Variants of a minibinder against Escherichia coli CyaY

The target is the iron-sulfur cluster assembly protein CyaY from Escherichia coli.

Target sequence: MNDSEFHRLADQLWLTIEERLDDWDGDSDIDCEINGGVLTITFENGSKIIINRQEPLHQVWLATKQGGYHFDLKGDEWICDRSGETFWDLLEQAATQQAGETVSFR

Starting binder sequence: SEKEEMRKILLEIFRELIKKIKDFGGARVKLLVAASAARPYTNLDSAELFEFAIEVYKVGKEEYERNQ

A model of the two together, with the target as the first chain:
Amino acid sequence: MNDSEFHRLADQLWLTIEERLDDWDGDSDIDCEINGGVLTITFENGSKIIINRQEPLHQVWLATKQGGYHFDLKGDEWICDRSGETFWDLLEQAATQQAGETVSFR
Amino acid sequence: SEKEEMRKILLEIFRELIKKIKDFGGARVKLLVAASAARPYTNLDSAELFEFAIEVYKVGKEEYERNQ
Repeated sequence: MNDSEFHRLADQLWLTIEERLDDWDGDSDIDCEINGGVLTITFENGSKIIINRQEPLHQVWLATKQGGYHFDLKGDEWICDRSGETFWDLLEQAATQQAGETVSFR
Repeated sequence: SEKEEMRKILLEIFRELIKKIKDFGGARVKLLVAASAARPYTNLDSAELFEFAIEVYKVGKEEYERNQ
């Protein structure tokens, strides 16, 4: 996988997240901002989730109030290199905790 | 404040990293690793540390480019 291909595949994650949060209709406010390829989610309590790309590693990195996670693309899923959990499962778990309500992206 | 002290530490780390590695992508990876390693020694959570490291990277990269 070359760098351009990595960024194209990572863009799919960014677009999915941005579209879901732009349409967000839950009880709490959730803000999504993309700046320089970094996606920042801000919750009503002031906590954040930061999602970034590590081009040299071809990884997506997720930083939440609970912890930091690194994902490799395995087939068609982004998989945590420590736990084997999917990116969506970890993002949804953190977003749900930080929003105080169920947040899903798929 | 704790946030100001953390920024200073990370910026000094970045300055040392870019001198040795001479590759911004590689220096950023190691800066973020260093920020993560600070987690047990601070009240900041992982997202806060990550955010600060990204800001430090931007500032440090601009500083390095200006001085070349």

Every structure and every verdict on binding here comes from computation, not from measurement.

The first mutant combines R28F in binder helix 2 with S46L in helix 3. R28 grazes target N52, R53 and Q54, and S46 rests against target G67. The mutant is a far poorer predicted binder than the starting design, which remains the parent. It cannot be placed reliably on the target, so no contacts show which change is responsible.

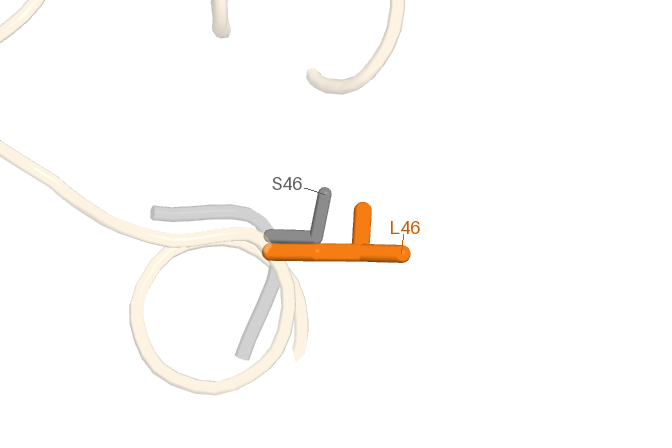
S46L with the old binder laid onto the new pose and no target residue near enough to draw; close-ups show old side chains in gray, new ones in orange and target residues in blue. These views use one predicted model apiece and draw its polar contacts as dashes; a bond that most other predictions lack is treated as absent in the text.

N43G alters a binder loop residue with no lasting target contact, and F50Y alters a helix 3 ring that lies on target strand residues I50, N52, W61 and A63. Together they give a far poorer predicted binder, with no dependable pose. Glycine may loosen the loop, or the added hydroxyl may be awkward in this parent.

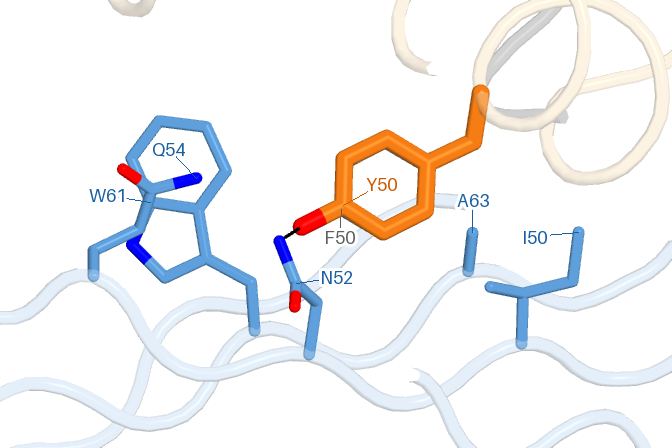
F50Y with target I50, N52, Q54, W61 and A63.

G25V and R28Y both fall in binder helix 2, where G25 skims target P56 and R28 lightly meets target N52, R53 and Q54. This mutant is a much poorer predicted binder than the parent. Its placement is uncertain, leaving the cost of each change unresolved.

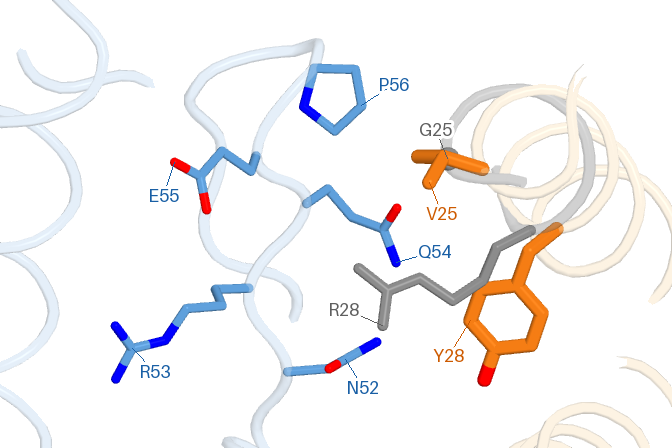
R28Y and G25V with target N52, R53, Q54, E55 and P56.

S46M alone replaces the binder serine beside target loop residue G67. The result is a better predicted binder and becomes the parent. M46 keeps the contact with G67 and also reaches target A63, suggesting that a long, flexible, nonpolar side chain covers surface that serine leaves open.

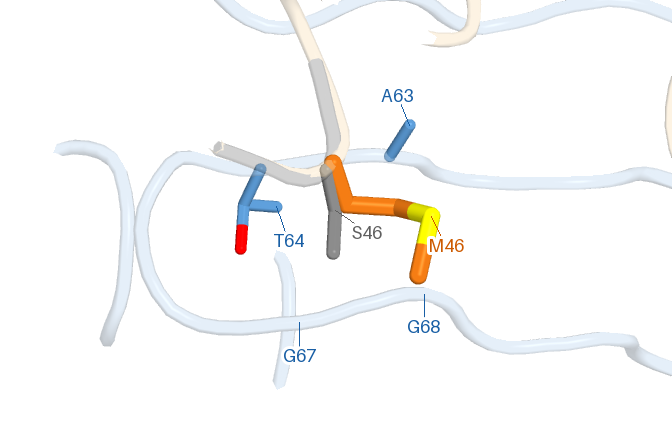
S46M with target A63, T64, G67 and G68.

F50R replaces the binder ring that, in this parent, covers target I50, W61 and A63. The mutant is a far poorer predicted binder, and no reliable complex emerges. The likely cause is the loss of aromatic packing, together with the cost of burying a charge against a hydrophobic patch.

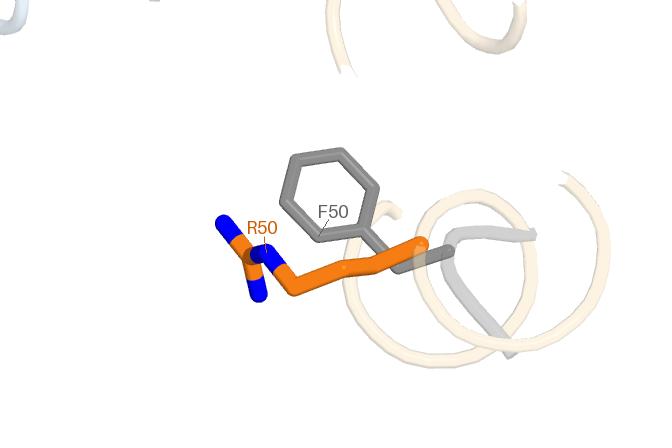
F50R with the old binder laid onto the new pose and no target residue close enough to draw.

A47R changes a binder helix 3 alanine that sits against target K48 and T64 and shares a backbone hydrogen bond with T64. This change makes a far poorer predicted binder, without a trustworthy pose. Arginine is probably too large where the backbones approach so closely, and target K48 may repel it.

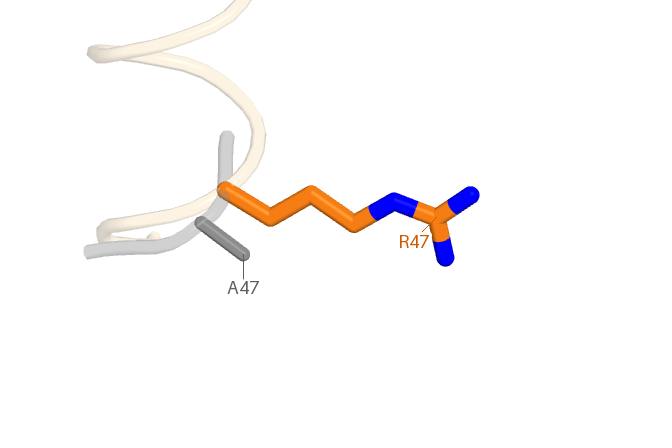
A47R with the old binder overlaid on the new pose and no target residue within drawing range.

The next mutant pairs G25K with V33R in binder helix 2, where G25 only brushes target P56 and V33 leans on target W61. It is a better predicted binder, and both changes are carried forward. K25 lies along target helix residues E55 and P56 and forms a salt bridge with E55, while R33 stays on W61. The new charge pair is a plausible source of the gain, though neither change is tested alone.

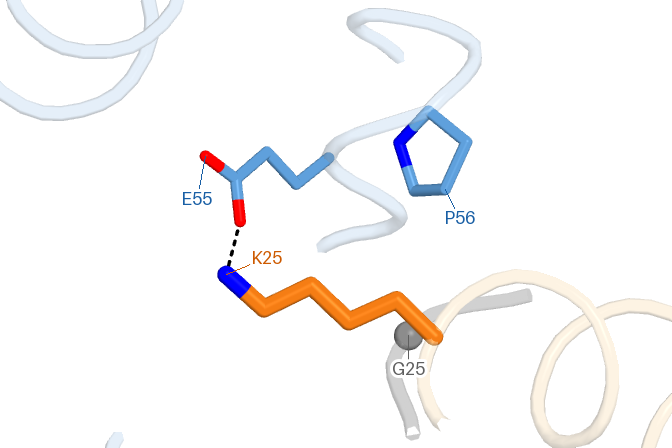
G25K with target E55 and P56.

V29I and R33Y follow in the same helix. Binder V29 nestles against target Q54, P56, L57 and W61, and R33 also meets W61. The pair yields a poorer predicted binder. I29 retains only P56 and L57, and binder K25 loses its packing against target E55 and P56. Y33 adds target H70 and binder M46 gains a backbone hydrogen bond to target T64, apparently without compensating. Either new side chain may nudge helix 2 out of position.

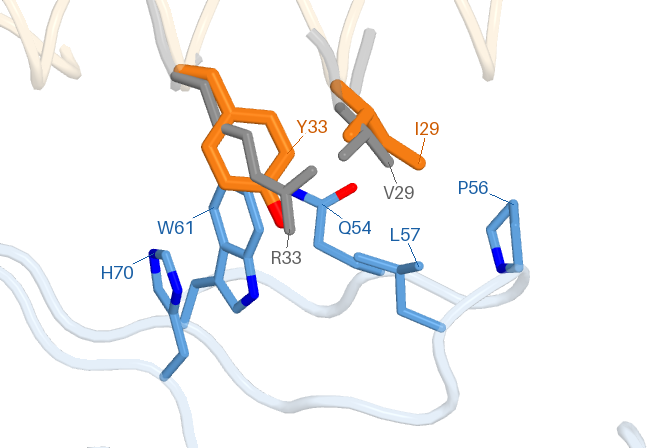
V29I and R33Y with target Q54, P56, L57, W61 and H70.

R33E reverses the binder's charge beside target W61, while F50Y adds a hydroxyl to the ring on target I50, W61 and A63. Predicted binding is about the same, and the parent is retained. Both new residues keep those contacts, although binder D45 loses its salt bridge with target K65. Tyrosine seems tolerable here, so the earlier N43G and F50Y result may reflect the glycine or the different parent.

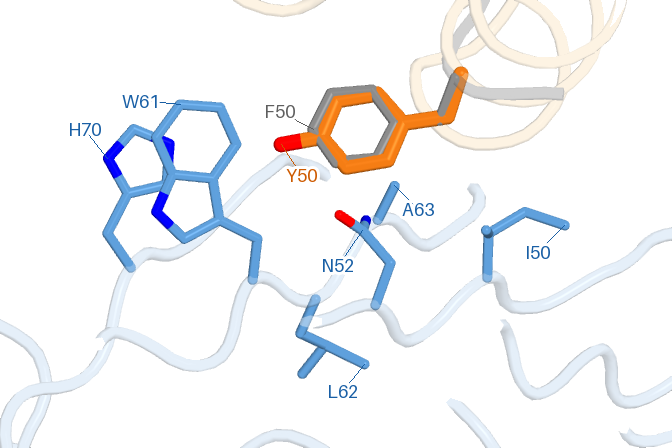
F50Y with target I50, N52, W61, L62, A63 and H70.

R33E, at the contact with target W61, is next combined with F52I, at a binder helix 3 position that makes no persistent target contact. This mutant is a better predicted binder and takes over as parent. E33 remains on W61 and I52 stays off the interface, but binder R28 now hydrogen bonds to target N52 and the backbone of target R53. A subtle repacking of the binder could be responsible, although the contacts at the changed positions do not explain the gain.

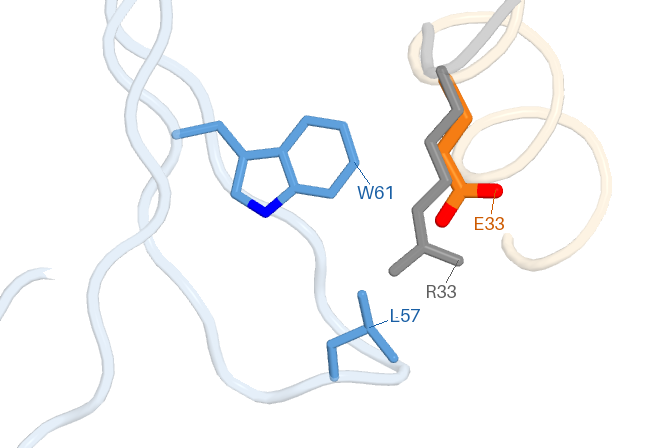
R33E with target L57 and W61.

V29L and A47M enlarge the binder valine on target Q54, P56 and L57 and the alanine against target K48 and T64. The outcome is a far poorer predicted binder with no credible docked arrangement. Crowding at position 47 would agree with A47R, but V29L may contribute.

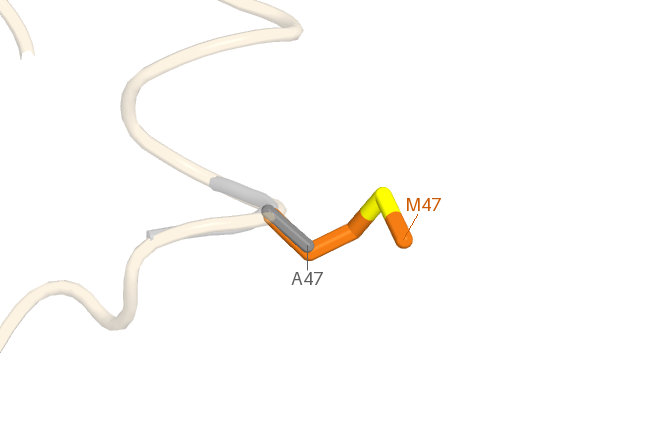
A47M with the old binder laid onto the new pose and no target residue near enough to show.

V29S and A47V revisit the same binder positions, the first facing target Q54, P56 and L57 and the second target K48 and T64. This too is a far poorer predicted binder. S29 hydrogen bonds to Q54 and touches P56 but loses L57, while V47 adds target I50 and A63. Elsewhere, binder K25 loses its E55 salt bridge and P56 contact, binder R28 trades its bond to target N52 for a salt bridge with E55, and binder L32 and E51 gain target N52 and I50, respectively. The added contacts probably reflect a shifted interface that fits less well.

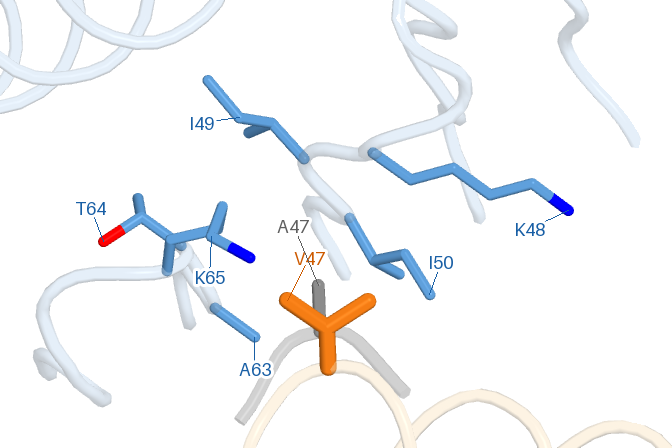
A47V with target K48, I49, I50, A63, T64 and K65.

K25N replaces the binder lysine that meets target P56 and pairs with E55, and V29I extends the valine on target Q54, P56 and L57. The mutant is a poorer predicted binder. N25 touches only P56, and I29 adds target W61, while binder E33 loses W61 and binder R28 loses its bond to target N52. Both the missing salt bridge and the extra bulk at position 29 are plausible causes.

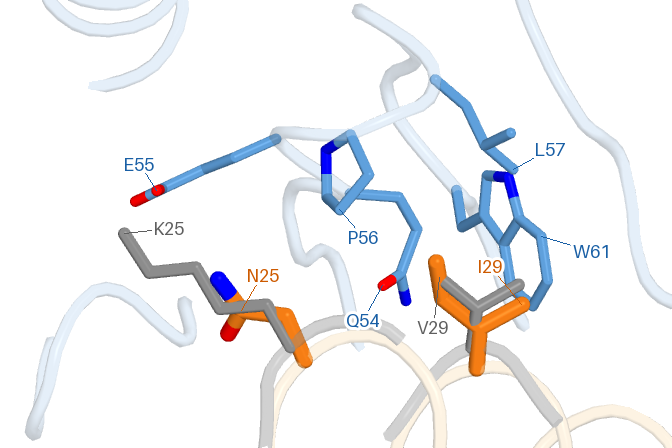
V29I and K25N with target Q54, E55, P56, L57 and W61.

In binder helix 3, M46V and F50D replace the methionine on target A63, G67 and G68 and the ring on target I50, W61 and A63. A far poorer predicted binder results. V46 no longer reaches G68, D50 hydrogen bonds to target N52 but leaves W61, and binder A47 loses target K48. As with F50R, a charge on the hydrophobic patch is probably costly, though the shorter residue at 46 may share the blame.

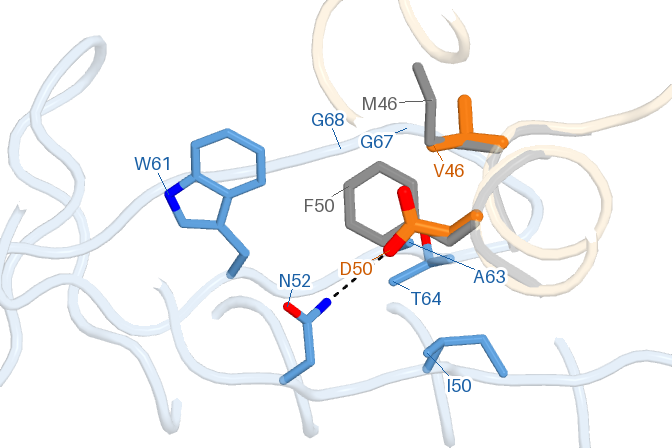
F50D and M46V with target I50, N52, W61, A63, T64, G67 and G68.

G26L and S36E lie in binder helix 2, where G26 scarcely reaches target P56 and S36 has no stable target contact. The mutant is a better predicted binder and is adopted as the parent. L26 settles against P56, while E36 contacts target W61 and H70 and hydrogen bonds to H70. Either change may help by extending the interface, and replacing glycine may also steady the helix.

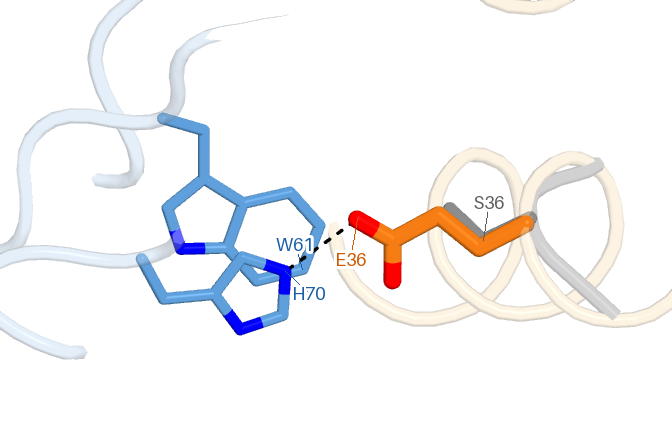
S36E with target W61 and H70.

R28Y alone replaces the binder arginine that hydrogen bonds to target N52 and the backbone of R53. It makes neither a better nor a poorer predicted binder, and R28 stays. Y28 bonds to N52 and rests on target Q54, which may offset the lost backbone bond. This tolerance casts suspicion on G25V in the earlier pairing with R28Y, although the parent differs.

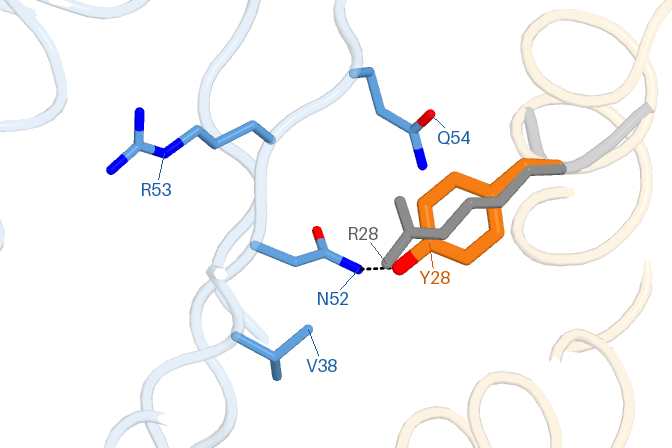
R28Y with target V38, N52, R53 and Q54.

R28M changes the same hydrogen-bonding arginine, and I54L changes a binder helix 3 residue lying on target V38. The mutant is about level with the parent as a predicted binder and is not kept. M28 makes only glancing contact with target N52, R53 and Q54, and L54 holds V38. Binder E51 gains target I50, while binder E36 loses target W61. The hydrogen bonds from position 28 appear dispensable.

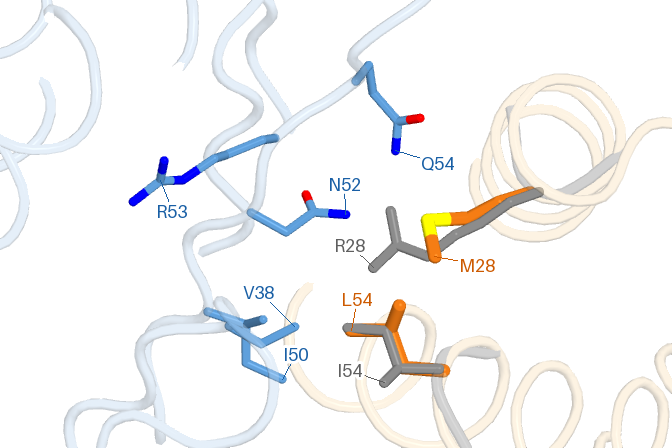
R28M and I54L with target V38, I50, N52, R53 and Q54.

E33Y replaces the binder glutamate on target W61, and D45S replaces a binder loop aspartate that forms a salt bridge with target K65. The combination is a poorer predicted binder. Y33 stays on W61, S45 touches K65 without the charge pair, and binder R39 gains a hydrogen bond to the backbone of target Q66. The lost salt bridge may matter, but it also disappears in the neutral R33E and F50Y mutant, so the tyrosine may contribute.

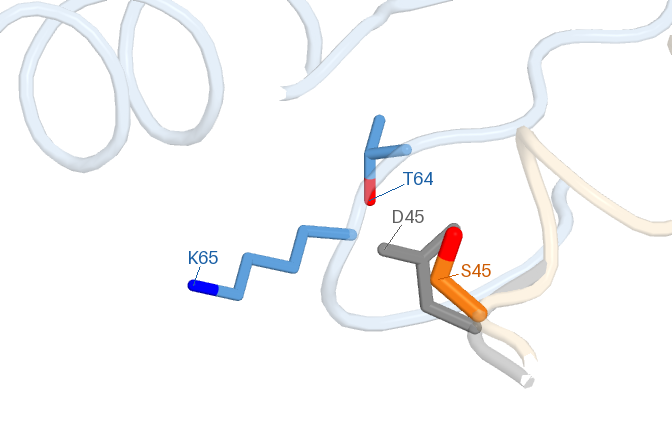
D45S with target T64 and K65.

V29Q and E33W alter the binder valine against target Q54, P56 and L57 and the glutamate against target W61. Relative to the parent, this is a poorer predicted binder. W33 spans target W61 and H70, and binder E51 gains target I50, but binder Q29 and K25 both lose P56. As with V29I and R33Y, helix 2 may be eased away from the target proline, and either change could be the cause.

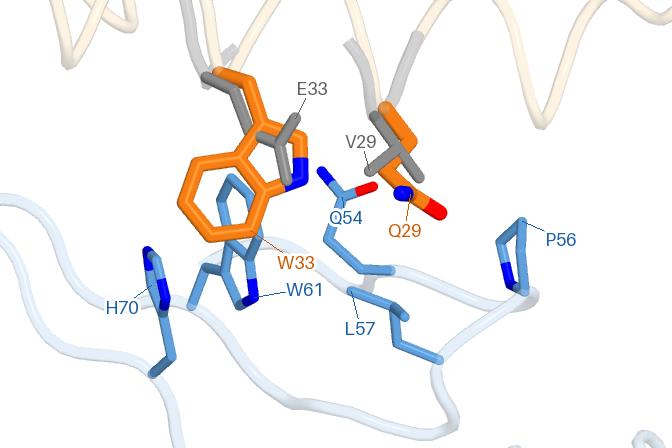
V29Q and E33W with target Q54, P56, L57, W61 and H70.

The best design of the series differs from the start by G25K, G26L, V33E, S36E, S46M and F52I. It is a far better predicted binder than the starting design, and its interface is modelled with confidence.

Final binder sequence: SEKEEMRKILLEIFRELIKKIKDFKLARVKLLEAAEAARPYTNLDMAELFEIAIEVYKVGKEEYERNQ

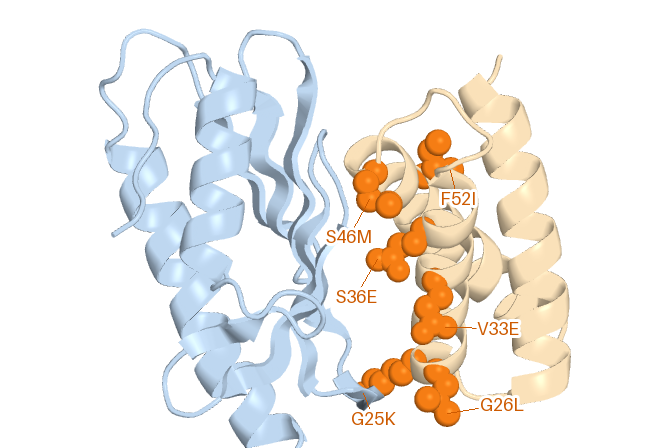
The final complex, with the target in pale blue, the binder in pale orange and side chains that differ from the start as orange spheres.

Against CyaY, the predictions favor a binder whose helix 3 fits closely onto the target strands and adjoining loop. Binder position 50 suits an aromatic ring over target I50, W61 and A63, position 46 a flexible methionine across target A63, G67 and G68, and position 47 an alanine small enough to let the backbone approach target T64. Around these, binder D45 and E51 pair with target K65 and K48, and an aliphatic residue at 54 covers target V38, although their individual contributions are untested.

On helix 2, the predictions favor lysine at 25 beside target E55, leucine at 26 on target P56, a compact valine at 29 against target Q54, P56 and L57, and glutamate at 36 reaching target H70. Binder L32 and E33 lie on target W61. These preferences rest on paired changes or modelled contacts alone and are less certain, while position 28 accepts arginine, tyrosine or methionine in the best design. The predictions argue most clearly against charge at 50 and bulk at 47 and, more tentatively, against replacing V29 or placing a large aromatic residue at 33.